The target is a GIY-YIG nuclease family protein from a Dehalococcoidia bacterium.

Target sequence: MKGSYVILIRLPKAQTITIGSLSDVYFPRGYYAYVGSALGGVESRLSHHLSRTKKRHWHIDYLLQKASITDIIIGESESRVECAIAQVLNSQFDSIPGFGSSDCRCPSHLFFTAEGKPMKSAIMKTLKSMAIPPKLIGLRGHQK

Starting minibinder sequence: GLKARVESLERQLRIAKSGFALRRRNLRETQAEARRNGATRKPRGAIRHIRMVLRYLKRRYPRLTRELARARRAYAASQ

Computed backbone of the complex, before any changes:
Amino acid sequence: MKGSYVILIRLPKAQTITIGSLSDVYFPRGYYAYVGSALGGVESRLSHHLSRTKKRHWHIDYLLQKASITDIIIGESESRVECAIAQVLNSQFDSIPGFGSSDCRCPSHLFFTAEGKPMKSAIMKTLKSMAIPPKLIGLRGHQK
Amino acid sequence: GLKARVESLERQLRIAKSGFALRRRNLRETQAEARRNGATRKPRGAIRHIRMVLRYLKRRYPRLTRELARARRAYAASQ
Repeated sequence: MKGSYVILIRLPKAQTITIGSLSDVYFPRGYYAYVGSALGGVESRLSHHLSRTKKRHWHIDYLLQKASITDIIIGESESRVECAIAQVLNSQFDSIPGFGSSDCRCPSHLFFTAEGKPMKSAIMKTLKSMAIPPKLIGLRGHQK
Repeated sequence: GLKARVESLERQLRIAKSGFALRRRNLRETQAEARRNGATRKPRGAIRHIRMVLRYLKRRYPRLTRELARARRAYAASQ
């Protein structure tokens, strides 16, 4: 299916990770949300991100080698809405500038809060406000 | 609405201020670690990136402040 997805991530310790073309990126400890889209197929794209033997293509692939996914939220859409989602989240959360946004004018597609703010509910509300029914997938204990 | 715009900008400024303070603390901690253990690739890369984020926030904060002032004037004029 076509659409957008949001990967919710827990990073238990601050660390520096080499992220492809961005080089070394410092990640504070906390909670993250990555916004992406796959007009070629959300299921196939997510299968790639979740694979343990994947070729690292997207910035998120590098981060996921060090961090744990807690949830995935999927929004089916015929059009590309990931930047609209990112704009709303940029007004509500801190971010890692330049992450995942090389193809658009958004400052970032990776959002961050140190304090465990309710990113999940903000994302759910955002998709609903766009008339996109969100589909939540919990991934407890699947990746370290 | 105009009131929602003001509230959004106020929130964004609080987030930028908190994010700046966090990165200042991270920078100090990382610099101290580098002095104790010598400047290896990881500490240098972290310091470089944190400084880039601080510069981004230094540019973002005045822009948001100006936008907020404009939004407040527009809201006040609408009352």

Every structure here, and every verdict on whether a swap strengthens, weakens or preserves binding, is computed rather than measured.

## Mutant 1: positions 41 and 56

We begin on the binder's second helix, with Arg41→His and Tyr56→Asn. Arg41 has no lasting contact with the target, while Tyr56 rests against the target's Pro97.

The pair is predicted to destabilize the complex severely, so we keep the starting design. The mutant cannot be placed reliably on the target. Aromatic rings sit well against proline, and a small polar asparagine may be a poor substitute, though either swap could be responsible.

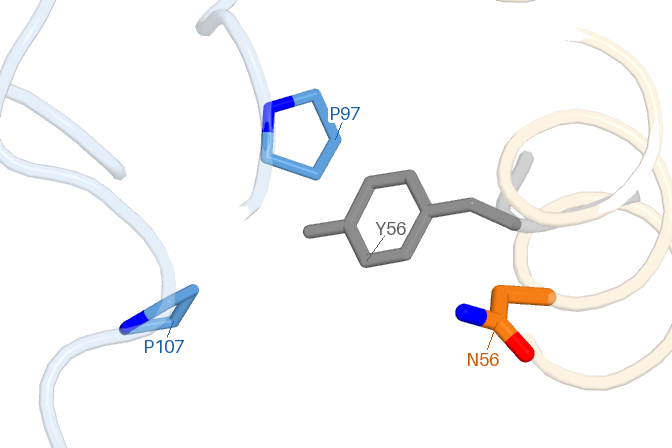
Tyr56→Asn near the target's Pro97 and Pro107, with the old side chain in gray, the new one in orange and target residues in blue. Only one of the repeated predictions is pictured each time, with dashes for its possible hydrogen bonds; the text follows the consensus of the predictions, so the two can differ.

## Mutant 2: position 56

Now take Tyr56→His alone, again replacing the ring that lies against the target's Pro97.

This mutant is superior by the score and becomes the best design so far. His56 still touches Pro97, probably because it too offers a flat ring. With the partner unchanged, the contacts do not explain the gain.

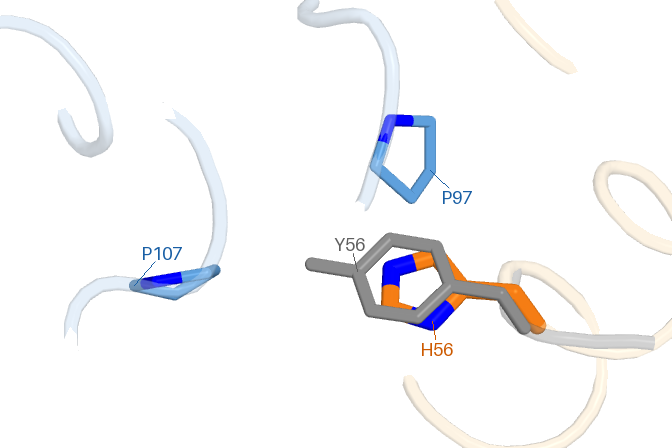
Tyr56→His beside the target's Pro97 and Pro107.

## Mutant 3: position 15

On the binder's first helix, we try Ile15→Val. The isoleucine nestles against the target's Gln92, Phe93 and Asp94, where a helix runs into a loop.

The swap is predicted to destabilize the complex greatly, and we drop it. No credible binding arrangement emerges. Valine is just one carbon smaller, which suggests that this spot needs a closely fitting hydrophobic side chain.

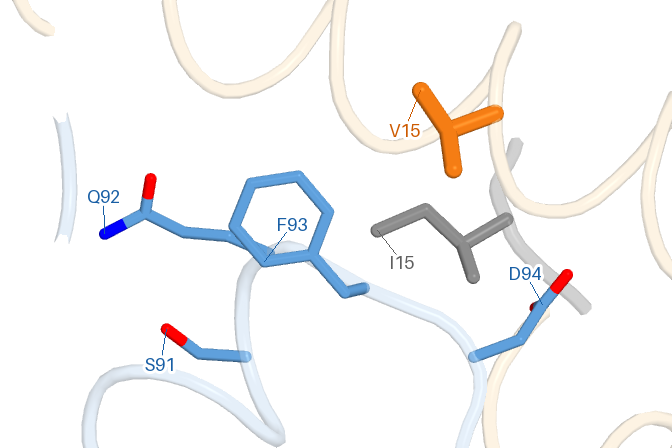
Ile15→Val with the target's Ser91, Gln92, Phe93 and Asp94.

## Mutant 4: positions 12 and 15

Next we combine Gln12→Met with Ile15→Tyr. Gln12 leans on the target's Ser91, just beside the stretch that Ile15 covers.

By the score, this mutant is far inferior to the best design so far, and its position on the target is uncertain. Tyrosine may be too bulky for the space, or methionine may suit the polar serine poorly. We cannot separate the two effects.

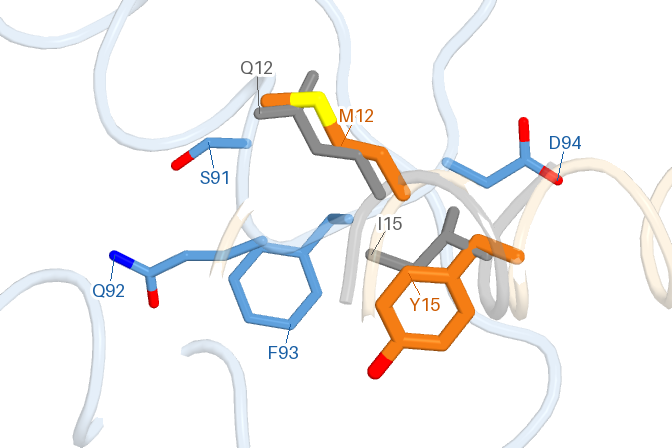
Gln12→Met and Ile15→Tyr, laid onto the earlier design's pose, near target residues Ser91 to Asp94.

## Mutant 5: positions 45 and 49

Back on the second helix, the swaps are Gly45→Arg and His49→Tyr. Gly45 only grazes the target's Asp24. His49 lies against the target's Val25 and hydrogen-bonds to the backbone of its Tyr26.

Together they are predicted to destabilize the complex sharply, and neither is kept. The model finds no dependable docking. Tyrosine probably cannot reproduce histidine's hydrogen-bond geometry, and arginine, despite the nearby negative charge, may crowd the target's strand.

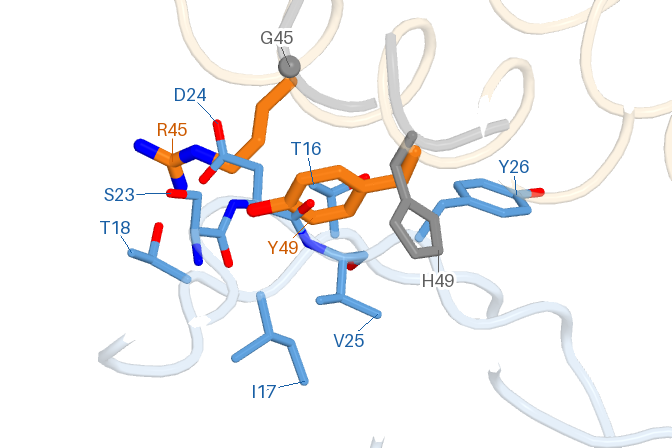
Gly45→Arg and His49→Tyr, laid onto the earlier design's pose, near target residues including Asp24, Val25 and Tyr26.

## Mutant 6: position 46

Ala46→Gly removes a single methyl group, one that touches the target's Thr16 and Tyr26.

The result is much inferior by the score, with no trustworthy placement, and alanine stays for now. Glycine offers less surface and makes a helix more flexible, which this particular sequence may be unable to absorb.

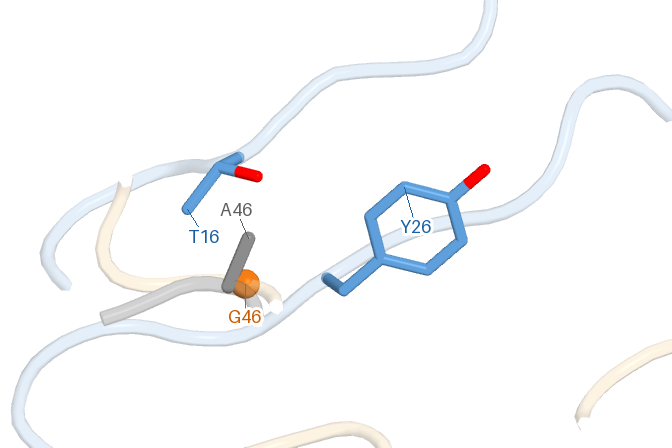
Ala46→Gly, laid onto the earlier design's pose, beside the target's Thr16 and Tyr26.

## Mutant 7: position 11

Consider Arg11→Asn on the first helix. The arginine donates a hydrogen bond to the backbone of the target's Ser91.

We get a large predicted destabilization and set the mutant aside. The binder adopts a different pose, with Asn11 against the target's Pro28. Asparagine is probably too short to reach Ser91 as arginine does, and that link may help orient the helix.

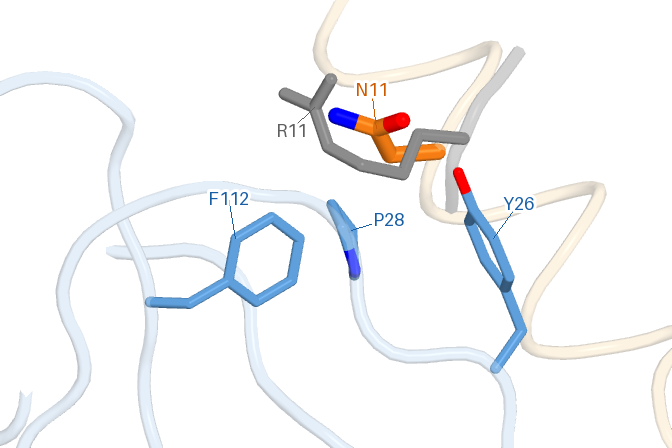
Arg11→Asn, with the old binder laid onto the new pose, near the target's Tyr26, Pro28 and Phe112.

## Mutant 8: positions 11 and 15

Here Arg11→His comes with Ile15→Asp. These swaps involve both the hydrogen bond to the target's Ser91 and the contact with its Gln92, Phe93 and Asp94.

The score rates this mutant far inferior, so it goes no further. Its binding mode is unresolved. Histidine lacks arginine's reach, and aspartate brings a negative charge near the target's Asp94; either could contribute.

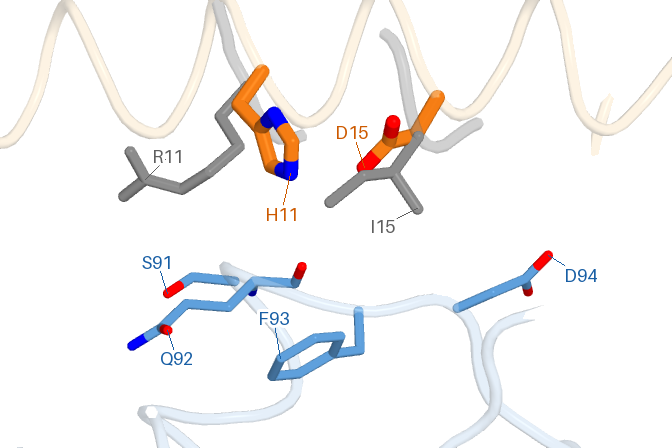
Arg11→His and Ile15→Asp, laid onto the earlier design's pose, near target residues Ser91 to Asp94.

## Mutant 9: position 62

Pro62→Ala changes a residue in the binder's second helix that makes no regular contact with the target.

This swap is predicted to stabilize the complex, and it joins His56 in the best design so far. Ala62 also stays clear of the target. Elsewhere, however, the binder's His49 now touches the target's Asp24, and the binder's Arg60 hydrogen-bonds to the backbone of the target's Asn90. Proline interrupts a helix's hydrogen bonding, so replacing it may let these side chains settle into better positions.

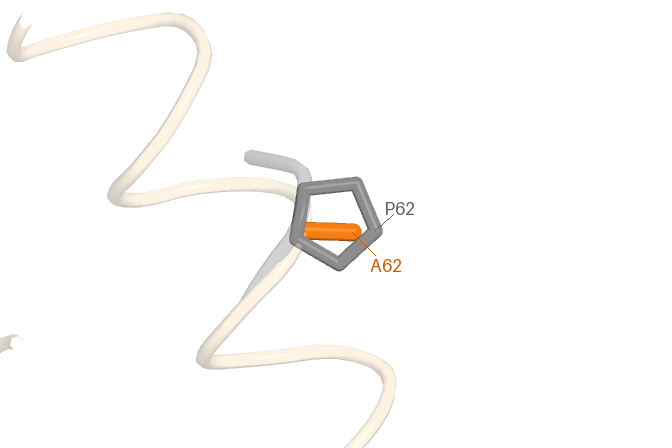
Pro62→Ala, with no target residue close enough to be drawn.

## Mutant 10: positions 43 and 46

Now Pro43→Val is paired with Ala46→Gly. Pro43 has no persistent target contact, and Ala46 at this stage touches the target's Thr16.

The mutant is superior by the score, and we carry both swaps forward. Val43 makes no steady contact, and Gly46 merely brushes the target's Thr16, Asp24 and Tyr26. The binder's Arg41 gains a hydrogen bond to the target's Thr18 and a salt bridge with Asp24, while His49 loses its contact with Asp24.

Recall that Ala46→Gly fared badly alone. Without the prolines at 43 and 62, the helix may accommodate glycine and present Arg41 differently, but neither new swap can take the credit by itself.

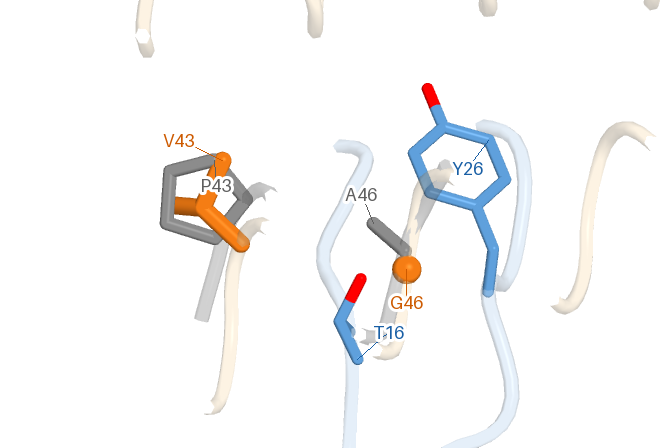
Pro43→Val and Ala46→Gly, with the target's Thr16 and Tyr26.

## Mutant 11: positions 22 and 45

We turn to Leu22→Gly with Gly45→Ala. Leu22, on the first helix, sits against the target's Pro28 and Phe112, while Gly45 skims its Asp24.

A strong destabilization of the complex is predicted, so both swaps are discarded. No convincing docked structure appears. Stripping away leucine's hydrophobic side chain is a plausible cause, although the added methyl at 45 may also get in the way.

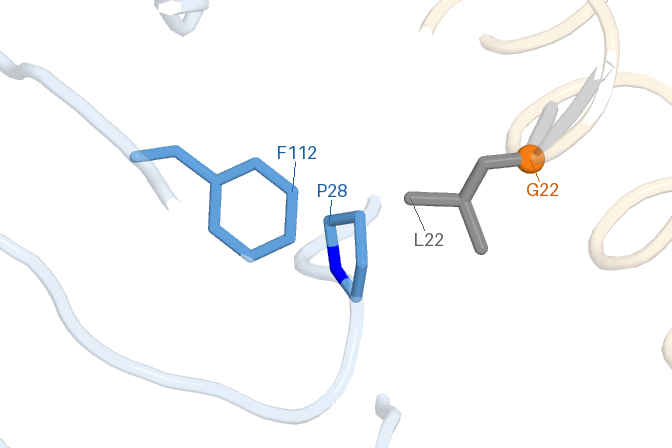
Leu22→Gly, laid onto the earlier design's pose, by the target's Pro28 and Phe112.

## Mutant 12: position 42

The next swap is Lys42→Val. In the best design so far, this lysine lies along the target's Thr16.

The mutant proves far inferior by the score and cannot be positioned with confidence, so lysine stays. Short, branched valine may fail to reach the threonine, and it also removes a positive charge near the target's Asp24.

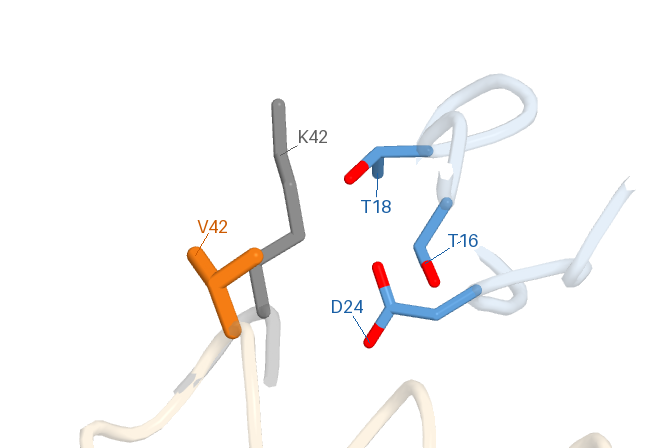
Lys42→Val, laid onto the earlier design's pose, near the target's Thr16, Thr18 and Asp24.

## Mutant 13: position 56

His56→Tyr restores the starting residue where histidine now meets the target's Pro97.

Predicted stability is essentially unchanged, and we retain histidine. Tyr56 touches Pro97 just as before. Either ring seems adequate here, and histidine's earlier advantage may depend on the surrounding sequence.

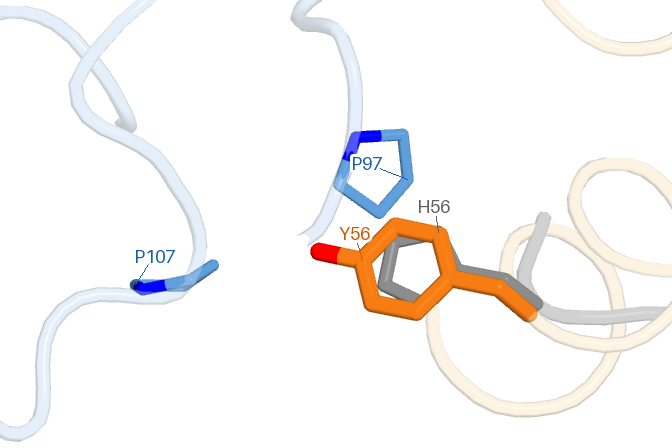
His56→Tyr beside the target's Pro97 and Pro107.

## Mutant 14: positions 15 and 19

This mutant carries Ile15→Glu and Gly19→Asn. Ile15 covers the target's Gln92, Phe93 and Asp94, and Gly19 makes glancing contact with Asp94.

It is predicted to destabilize the complex substantially and is not kept. Glu15 only brushes Gln92 and Phe93, and the binder's Arg11 loses its hydrogen bond to the target's Ser91. New contacts do form: the binder's Asn19, Arg23 and Met52 meet the target's Asp94, Pro28 and Pro97, respectively. They apparently cannot compensate. Glutamate may be repelled by Asp94, though Asn19 could share the blame.

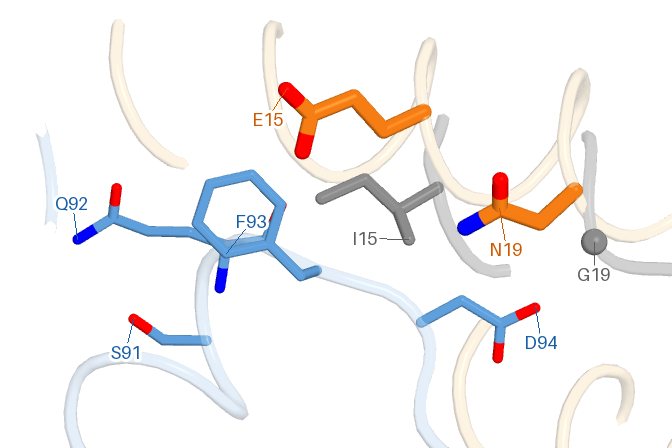
Ile15→Glu and Gly19→Asn near target residues Ser91 to Asp94.

## Mutant 15: position 22

With Leu22→Phe, an aromatic ring replaces the leucine that touches the target's Pro28 and Phe112.

The two designs are about level by the score, so leucine remains. Phe22 keeps the same partners, while the binder's Asn26 loses its hydrogen bond to the target's Tyr26. This hydrophobic patch seems to accept a larger side chain without rewarding it.

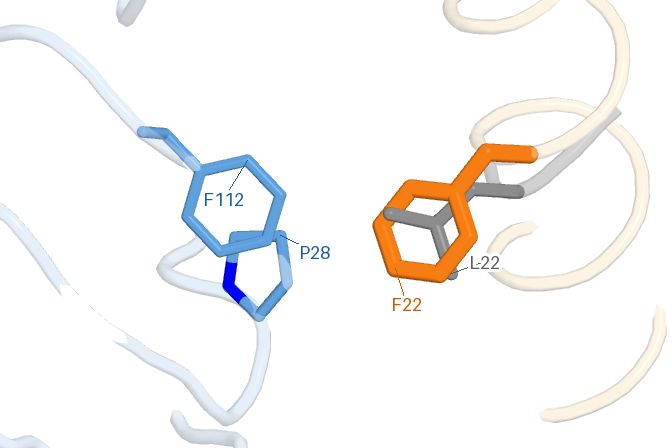
Leu22→Phe against the target's Pro28 and Phe112.

## Mutant 16: position 60

Arg60→Thr replaces the second-helix arginine that hydrogen-bonds to the backbone of the target's Asn90.

The prediction is a greatly destabilized complex with no well-defined arrangement, and we keep arginine. Threonine can form hydrogen bonds, but is probably too short for this one. Earlier designs dock without that bond, so its loss may not be the whole explanation.

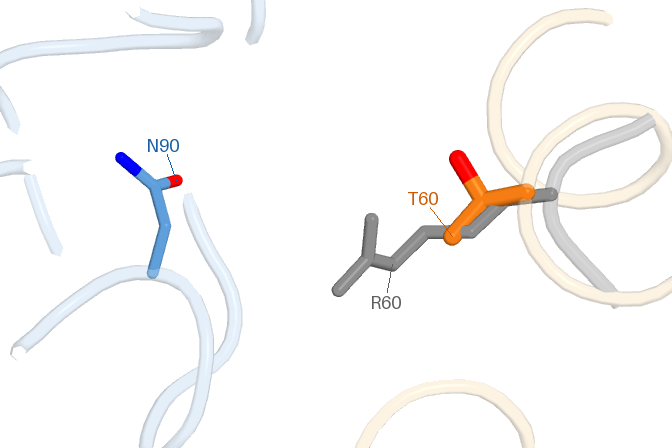
Arg60→Thr, laid onto the earlier design's pose, near the target's Asn90.

## Mutant 17: positions 22 and 50

Here we pair Leu22→Ile with Ile50→His. Leu22 contacts the target's Pro28 and Phe112, and Ile50, on the second helix, presses against its Tyr26.

This mutant is markedly inferior by the score and is dropped. Where it would sit is unclear. Isoleucine branches closer to the backbone than leucine and may fit differently, while histidine puts a polar ring into a hydrophobic contact. Either might be at fault.

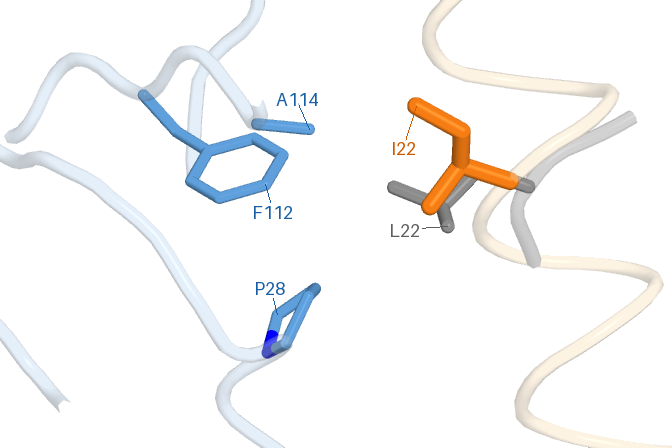
Leu22→Ile, laid onto the earlier design's pose, near the target's Pro28, Phe112 and Ala114.

## What this target wants

The best design overall is mutant 10, carrying Pro43→Val, Ala46→Gly, Tyr56→His and Pro62→Ala. It is far superior to the start by the score, and its interface is predicted with confidence.

Final sequence: GLKARVESLERQLRIAKSGFALRRRNLRETQAEARRNGATRKVRGGIRHIRMVLRHLKRRYARLTRELARARRAYAASQ

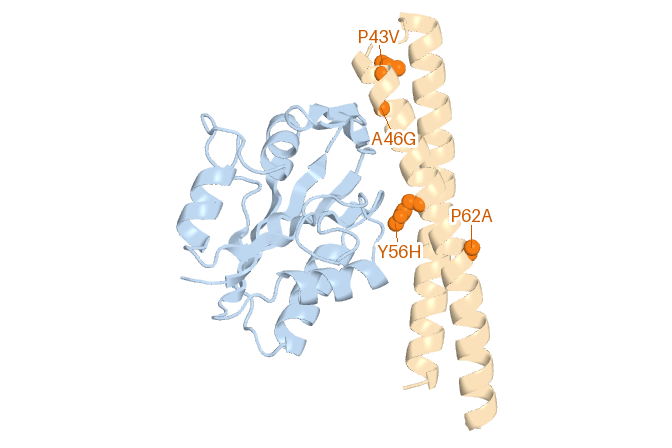
The whole final complex, with the target in pale blue, the binder in pale orange and the side chains that differ from the start as orange spheres.

On the binder's first helix, the predictions favor isoleucine at 15 against the target's Gln92 to Asp94, and leucine or phenylalanine at 22 against its Pro28 and Phe112. Long Arg11 reaches the target's Ser91 backbone, with Gln12 alongside. The binder's Arg23, which pairs with Asp94 and bonds to the Ser95 backbone, and its Asn26, which meets Tyr26, are never varied.

On the second helix, the favored design offers Arg41 and Lys42 to the target's Thr16, Thr18 and Asp24, and His49 and hydrophobic Ile50 to its Val25 and Tyr26. Val53 and a histidine or tyrosine ring at 56 cover the target's Pro97, while Arg60 reaches its Asn90 backbone.

The predictions argue against shortening the binder's side chains at 11, 15, 42 or 60. Acidic or bulky residues at 15, and anything larger than glycine at 45, also look risky, though these appear only in paired swaps. Glycine at 46 is favored only with both second-helix prolines replaced. Those positions make no steady target contact, so the predictions suggest attending to the helix that presents the side chains as well as to the side chains themselves.